# Fitting a helical minibinder to a sigma-24 subunit

A phenylalanine sits at the heart of this site, its ring touched by aromatic and aliphatic side chains from the binder's first helix. It belongs to our target, an ECF-subfamily sigma-24 subunit of RNA polymerase from Odoribacteraceae.

Target sequence: MSIQSDTYLLKSGDTAAFERVFQYYSRSMFYVAMGLVEDRQIAEDAVQESFINLWAHREQINPDYDLQYYLNQSVRNYIYKYFRHCRVREKHAEALIREYKFWADYKSEDLAEKVENVRELLLSLPENCRKIFVMAVIEGTGYAETASKLNVSVNTVKSQVKIAYRKLKGMWGISENELLLFLIFIYLKKF

Starting 65-residue minibinder: MPYRKVMTKFIKILKLIEEWSKSGQSEELDDEIIEAIFELVEEPENPKILEKFLKLILKDIKPAQ

Modelled complex:
């Protein structure tokens, strides 16, 4: 039984299909939640709320859309709301809130197009500029280590990072933080 | 995992409601449905999450005209 056919059956209200979708996705969604919040109970709440919303809005499901992606976004949305209500004190909370806003504002087609456009923009950079930007900024290696690994000066790393930022920001008309989230998303395994 | 236990009970209730609806119109819920709802409510759970489960269950029992 394919999971895609279960999405179609779920849309029509098939409770057996809903059960199979829950059993298929729930564990991976829990891991996504635990990657964002250390509180196990909050991670469990996020998974539960995501499936509650899936069932409640089942008639609006587009069976052609990636259900895994939709459910992961639903978990992230729950955790964003949680952090906003708790006025999170940890440094990571602001990064998670910005990631959530980026994902929460997406329409599925718009987001996929934006991700692909960022990849194309990165490929439009000269190879050395791209290597420096990806290593120093996206992978988080840092300027000094990037300079050492690529056999260039730290000042060269800094200047190339500024050039890359200017080119990418200018073409997208988006904030620097949003651009950073896009680039991190691409290289941290988002497809 | 406690969330899987709660979701399993919720899904059981949805299945029981589906069978109850198919067996013909009845003004009374099957005792099995009522018992399953009590089992769900007894689980330790976030009160706001439980409220959402119950609202969905009530909506499925009373379909819109």
């Amino acid at each position: 039984m394919s999971i895609q056919s279960d999405t179609y059956l779920l849309k029509s209200g098939d409770t057996a299909a809903f059960e199979r979708v829950f059993q298929y996705y729930s564990r991976s969604m829990f891991y996504v939640a635990m990657g964002l919040v250390e509180d196990r109970q909050i991670a469990e709440d996020a998974v539960q709320e995501s499936f509650i919303n899936l069932w409640a809005h089942r008639e609006q499901i587009n069976p052609d859309y990636d259900l895994q992606y939709y459910l992961n976004q639903s978990v992230r949305n729950y955790i964003y709301k949680y952090f906003r209500h708790c006025r999170v004190r940890e440094k990571h909370a602001e990064a998670l809130i910005r990631e959530y806003k980026f994902w929460a504002d997406y329409k599925s087609e718009d987001l996929a197009e934006k991700v692909e456009n960022v990849r194309e923009l990165l490929l439009s950079l000269p190879e050395n500029c791209r290597k420096i930007f990806v290593m120093a900024v996206i992978e988080g290696t840092g300027y000094a280590e990037t300079a050492s690994k690529l056999n260039v000066s730290v000042n060269t790393v800094k200047s190339q990072v500024k050039i890359a930022y200017r080119k990418l920001k200018g073409m997208w008309g988006i904030s620097e933080n949003e651009l950073l989230l896009f680039l991190i998303f691409i290289y941290l395994k988002k497809f | 995992m406690p969330y899987r236990k709660v979701m399993t009970k919720f899904i059981k209730i949805l299945k029981l409601i589906e069978e109850w609806s198919k067996s013909g119109q009845s003004e009374e819920l099957d005792d099995e449905i009522i018992e399953a709802i009590f089992e769900l409510v007894e689980e330790p759970e976030n009160p706001k999450i439980l409220e959402k489960f119950l609202k969905l269950i009530l909506k499925d029992i009373k379909p819109a005209q």

Every structure and outcome here is computed, and none has been confirmed by experiment. Each step changes the binder, starting from the best design so far, which we call the baseline.

## Step 1: Histidine in place of Ile11 and Lys52

Ile11, on the binder's first helix, lies against that central ring, the target's Phe22, along with Phe18 and Glu19. Binder Lys52, on the third helix, touches target Ile52 and forms a salt bridge with Glu49. Per the run, the two histidines appear to compromise predicted binding severely, so the baseline stands. No reliable complex emerges. Polar imidazoles may serve poorly for both hydrophobic packing and charge pairing, but we cannot separate the two changes.

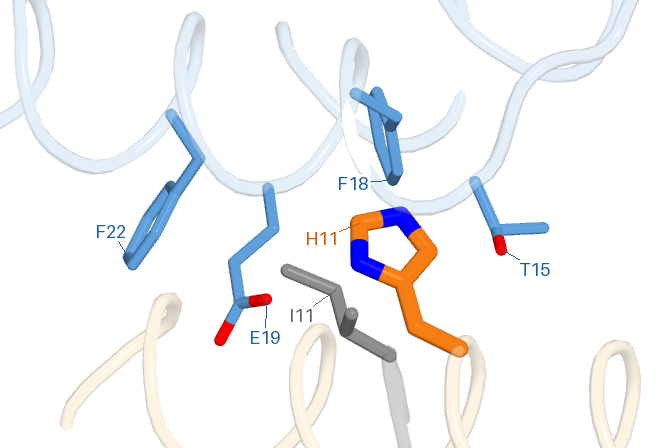
Histidine (orange) in place of Ile11 (gray), with target Thr15, Phe18, Glu19 and Phe22 in blue. Throughout, dashed lines are the polar contacts of just the one model drawn; some don't hold up in repeat predictions, and the text doesn't count them.

## Step 2: Methionine in place of Phe10, histidine in place of Ile49

Phe10 on the first helix meets target Phe18, while Ile49 on the third meets target Asp45 and Gln48. With both changes in place, the binder appears to match the baseline's predicted binding, and neither is kept. The pose shifts: Met10 touches target Ile52, and His49 hydrogen-bonds to target Glu49. Binder Met7, however, leaves target Phe18 and Phe51, so gains and losses may cancel.

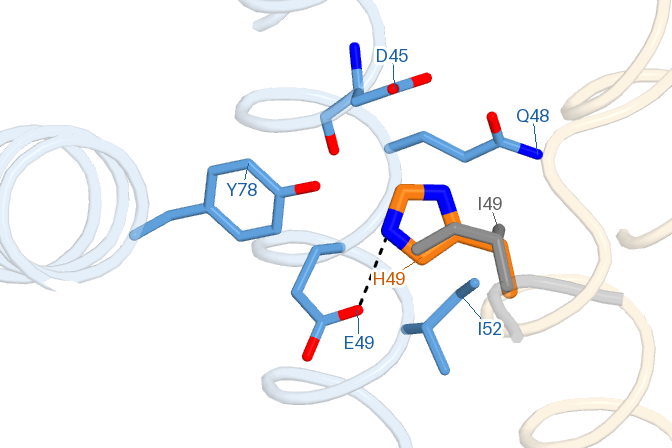
Histidine in place of Ile49, beside target Asp45, Gln48, Glu49 and Ile52.

## Step 3: Aspartate in place of Met7

Met7 reaches from the first helix into the target's cluster of Phe18, Phe22 and Phe51. In the aspartate mutant, modelled binding is greatly diminished, and the change is dropped. The binder cannot be placed with confidence, probably because burying a carboxylate among aromatic rings strips away its water without supplying a partner.

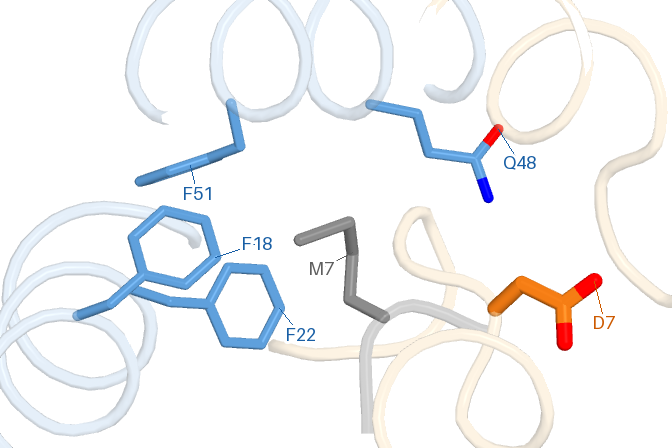
Aspartate in place of Met7, among target Phe18, Phe22, Gln48 and Phe51.

## Step 4: Histidine in place of Asn46

Asn46, in the loop before the binder's third helix, hydrogen-bonds to target Asp45. By the calculation, histidine appears to compromise binding badly, and the baseline holds. There is no dependable pose to inspect. Histidine can donate a hydrogen bond too, but its larger ring may misplace the donor.

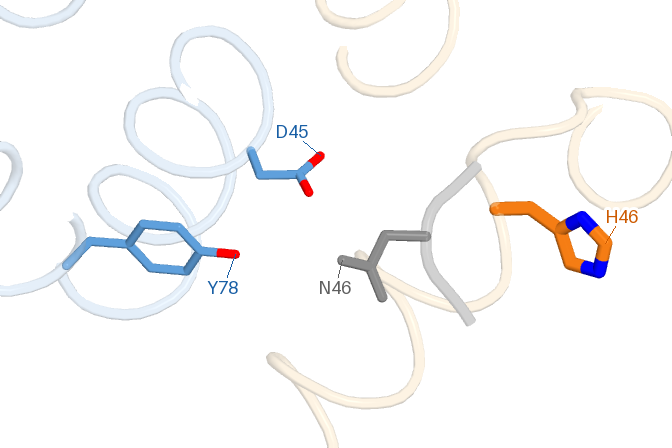
Histidine in place of Asn46, near target Asp45 and Tyr78.

## Step 5: Tyrosine in place of Ile11

This change puts a phenol ring where isoleucine meets target Phe18, Glu19 and Phe22. With tyrosine in place, the binder is predicted to fall far short of the baseline, so isoleucine stays. No convincing arrangement results. An aromatic patch need not welcome another ring, and this one is plausibly too bulky and rigid for the space.

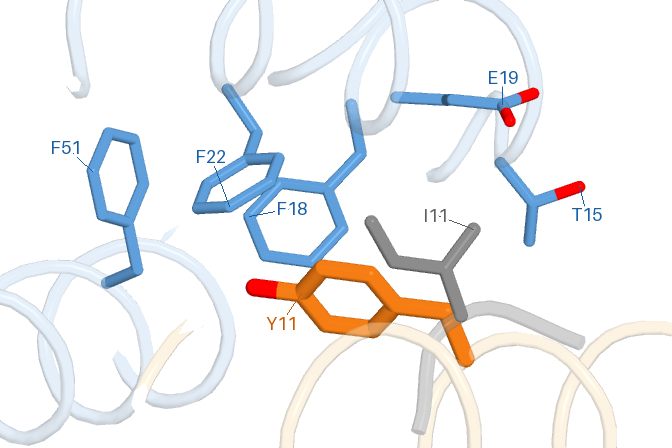
Tyrosine in place of Ile11, facing target Phe18, Glu19, Phe22 and Phe51.

## Step 6: Aspartate in place of Asn46

Aspartate keeps the shape of the loop residue that bonds to target Asp45, but swaps its amide for a carboxylate. The mutant's expected binding is diminished, and it is set aside. Its position on the target is uncertain. The likely cost is a lost hydrogen-bond donor, with two negative charges brought together.

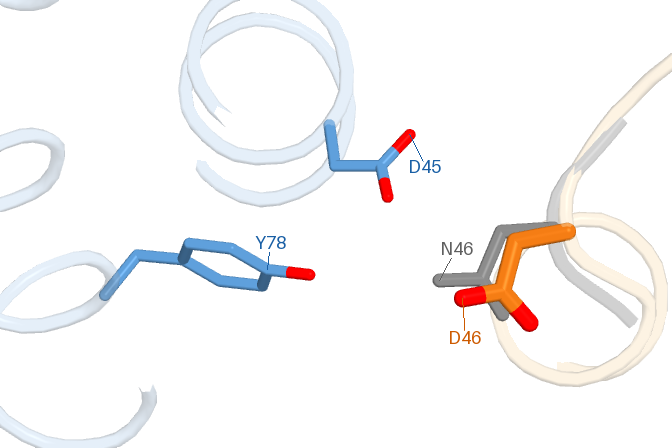
Aspartate in place of Asn46, with target Asp45 and Tyr78.

## Step 7: Threonine in place of Asn46

Here a short, branched side chain with a hydroxyl replaces the amide facing target Asp45. Per the run, threonine appears to compromise predicted binding heavily, and Asn46 remains. Again the complex is poorly defined. Since threonine and histidine both fare worse than aspartate, charge repulsion cannot be the whole story; asparagine's particular shape and reach probably matter.

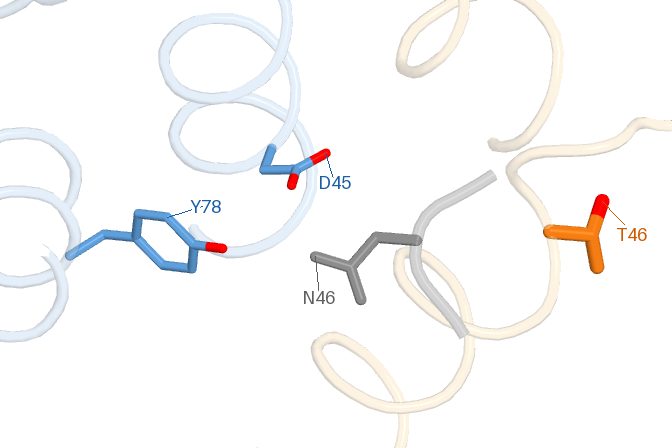
Threonine in place of Asn46, next to target Asp45 and Tyr78.

## Step 8: Lysine in place of Pro2

Pro2 begins the first helix and rests against target Glu44. With lysine in place, the binder is predicted to outbind the baseline, and it becomes the new one. The pose adjusts, and both Lys2 and binder Tyr3 make backbone hydrogen bonds to Glu44. Binder Val6 gains target Gln48, while binder Glu45 moves clear of the like-charged target Asp45. Proline has no backbone NH to donate, so its removal may matter more than lysine's charge.

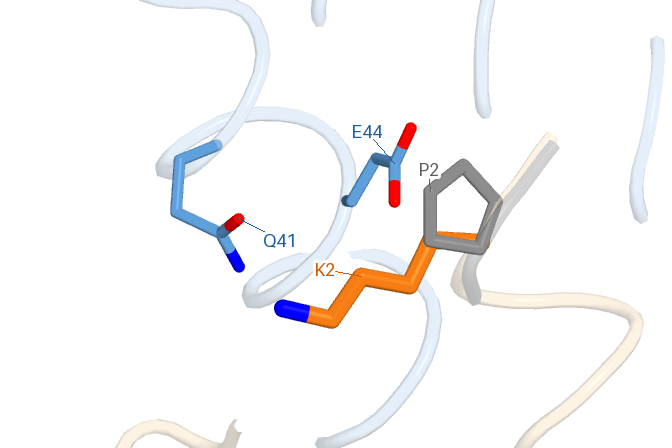
Lysine in place of Pro2, beside target Gln41 and Glu44.

## Step 9: Valine in place of Leu56

Leu56, on the third helix, contacts target Ile52, Trp55 and Ala56. In the valine mutant, computed binding is enhanced, and the change carries forward. Val56 retains only Ile52, while binder Lys55 picks up target Trp103. A smaller side chain might let the helix settle more comfortably, though the contacts do not really explain the gain.

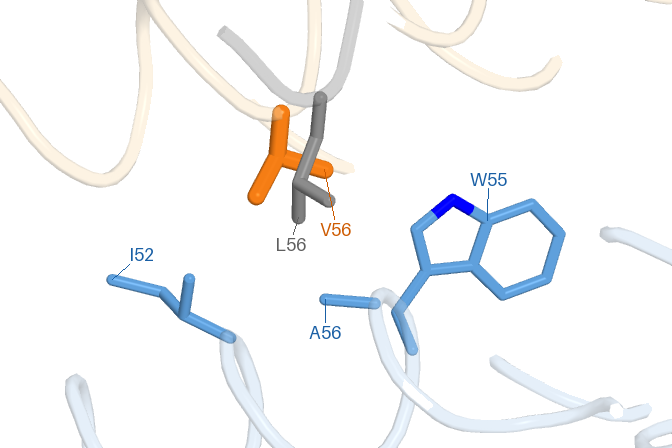
Valine in place of Leu56, near target Ile52, Trp55 and Ala56.

## Step 10: Glutamate in place of Arg4, serine in place of Thr8

Both sit on the first helix, where Arg4 hydrogen-bonds to target Ser26 and Thr8 has no consistent partner. By the calculation, the pair appears neutral for binding, leaving the baseline unchanged. Glu4 forms a salt bridge with target Arg27, and Ser8 stays unengaged. One polar interaction presumably stands in for another.

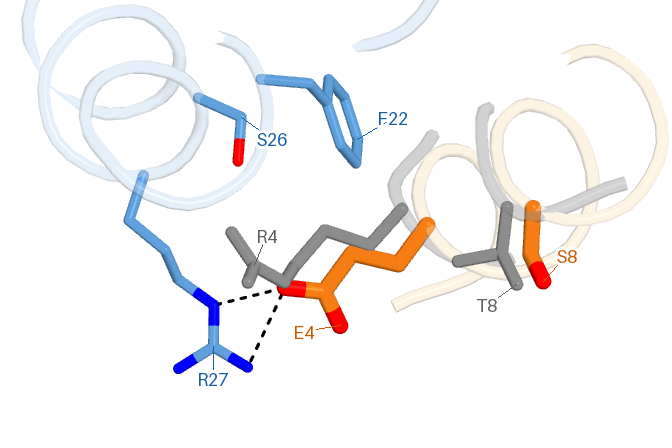
Glutamate in place of Arg4 and serine in place of Thr8, with target Phe22, Ser26 and Arg27.

## Step 11: Methionine in place of Ile11, valine in place of Pro44

Ile11 still covers target Phe18, Glu19 and Phe22, while the binder's loop residue Pro44 only grazes target Phe191. With these changes in place, the binder is expected to match the baseline, and neither is adopted. Met11 keeps the same partners, and Val44 just brushes target Tyr187. A flexible, nonpolar chain seems to fit at position 11 where a ring does not.

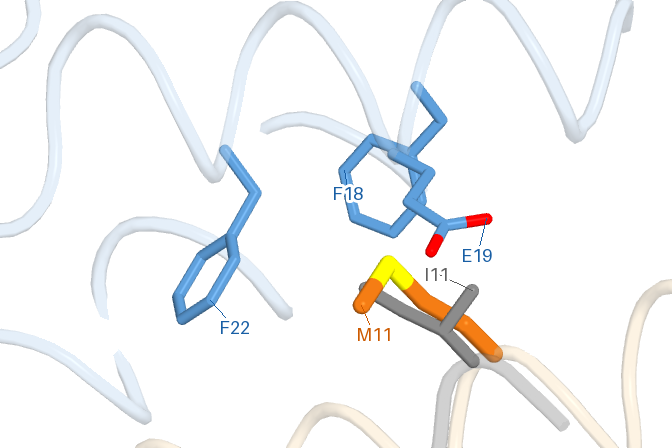
Methionine in place of Ile11, against target Phe18, Glu19 and Phe22.

## Step 12: Leucine in place of Ile34

Ile34, on the second helix, leans on target Tyr165. The leucine mutant's modelled binding is preserved, and the baseline stays. Leu34 touches the same tyrosine, as one might expect of an isomer. Binder Lys55 loses target Trp103 at no evident cost, which suggests that contact contributes little.

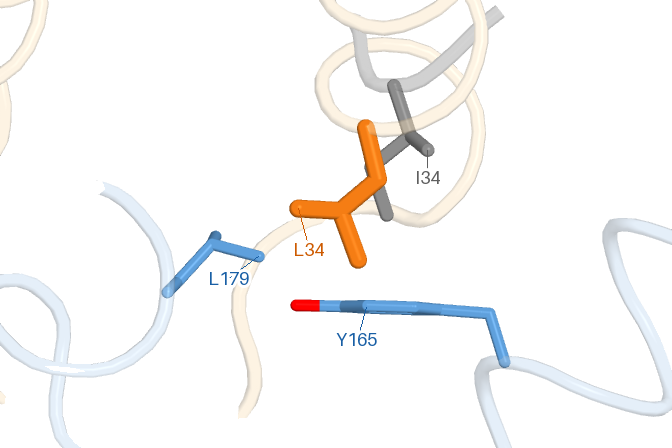
Leucine in place of Ile34, near target Tyr165 and Leu179.

## Step 13: Isoleucine in place of Val6, glycine in place of Leu14

Along the first helix, Val6 touches target Gln48, and Leu14 spans target Phe18 and Trp55. Per the run, the combination appears to compromise predicted binding, and it is discarded. In the shifted pose, Ile6 keeps Gln48, but Gly14 scarcely reaches target Thr15. Glycine is the likelier culprit, since it removes packing and tends to destabilize helices, although neither change is tested alone.

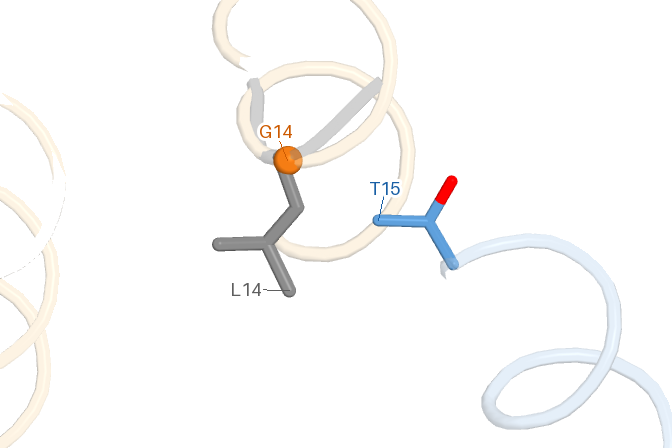
Glycine in place of Leu14, with target Thr15.

## Step 14: Phenylalanine in place of Met1, methionine in place of Phe53

The binder's terminal Met1 lies on target Phe30, and Phe53 on its third helix meets target Ile52. With both changes in place, the binder is predicted to outbind the baseline and replaces it. Phe1 contacts target Phe30 and Arg40, while Met53 keeps Ile52.

The binder also repositions. Its Trp20 gains target Leu188, its Gln25 meets target Lys190, and its Asp31 forms a salt bridge with target Lys189. Meanwhile, its Met7 and Phe10 give up some aromatic contacts. The benefit could come from the new ring's packing or from the wider rearrangement, so neither change gets sole credit.

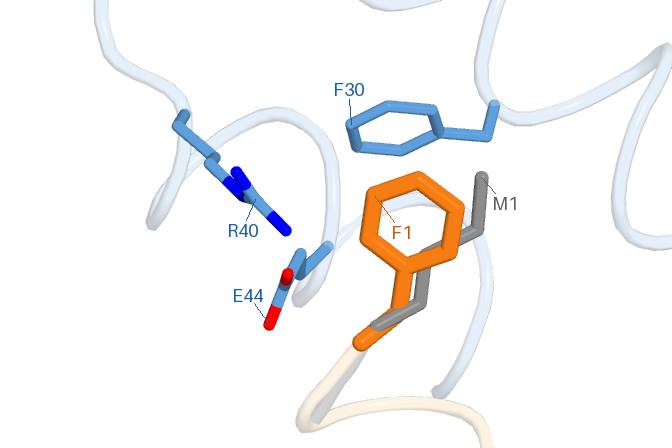
Phenylalanine in place of Met1, beside target Phe30, Arg40 and Glu44.

## Step 15: Tyrosine in place of Met7

In this baseline, Met7 lies against target Phe22 and Gln48. The tyrosine mutant's computed binding is sharply diminished, so methionine stays. No trustworthy pose is found. Taken with the aspartate result, this suggests a space that needs a side chain both nonpolar and pliable.

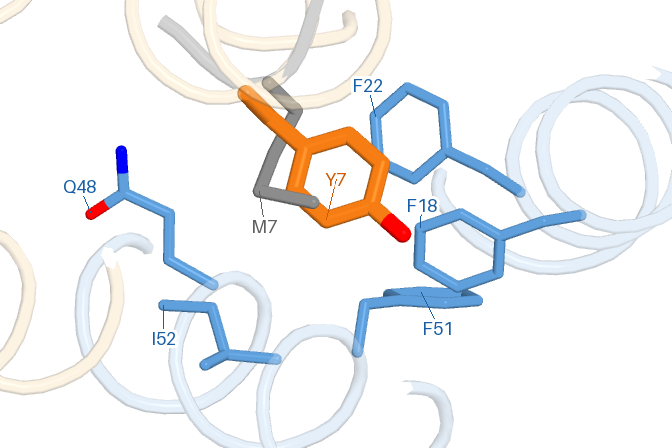
Tyrosine in place of Met7, among target Phe18, Phe22, Gln48, Phe51 and Ile52.

## Step 16: Leucine in place of Gln25

Gln25, in the loop after the first helix, rests against target Lys190 and makes side-chain and backbone hydrogen bonds with it. By the calculation, leucine appears to compromise binding, and it is not kept. Leu25 finds no lasting partner, and the shifted binder loses contacts with target Leu188 and the salt bridge to Lys189. Glutamine's amide probably helps tether this region to the target's C-terminal end.

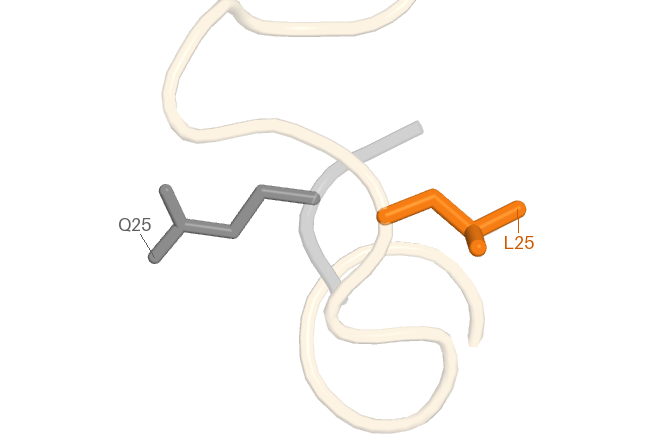
Leucine in place of Gln25, with no target residue close enough to be drawn.

## The resulting design

The best design overall comes from step 14, and its predicted binding is far better than the start's. It carries phenylalanine in place of Met1, lysine in place of Pro2, methionine in place of Phe53 and valine in place of Leu56.

Final sequence: FKYRKVMTKFIKILKLIEEWSKSGQSEELDDEIIEAIFELVEEPENPKILEKMLKVILKDIKPAQ

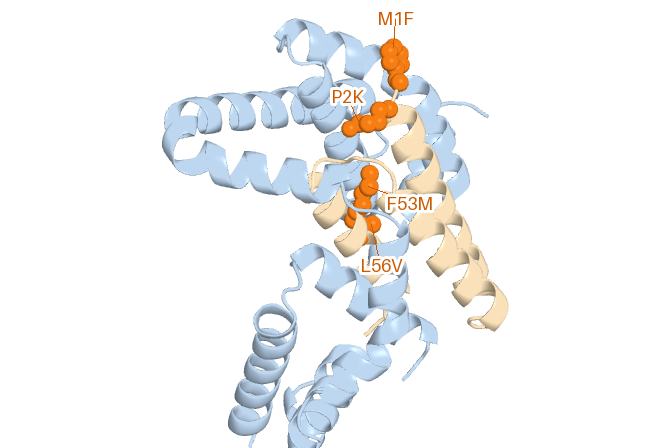
The whole final complex, with the target pale blue, the binder pale orange and the side chains that differ from the start as orange spheres.

## What this target wants from a binder

The predictions favor a first helix that presents nonpolar, nonaromatic side chains to the target's Phe18, Phe22 and Trp55: methionine at 7, isoleucine or methionine at 11, and probably leucine at 14. Rings sit well nearer the binder's N-terminus, where Phe1 and the unvaried Tyr3 meet target Phe30. Lysine is preferred to proline at 2, apparently because it opens the helix start to backbone bonding with target Glu44.

Among the polar contacts, the predictions favor binder Asn46 against target Asp45 and binder Gln25 against target Lys190, while position 4 tolerates either charge. On the third helix, they favor valine over leucine at 56 and accept methionine at 53. In the final model, binder Leu54, Ile57, Leu58 and Ile61 also cover a hydrophobic stretch around target Ile184, though no step tests them.

The changes to avoid, on this computed evidence, are an acid at 7, bulky rings at 7 or 11, probably glycine at 14, and loss of the amide side chains at 25 and 46.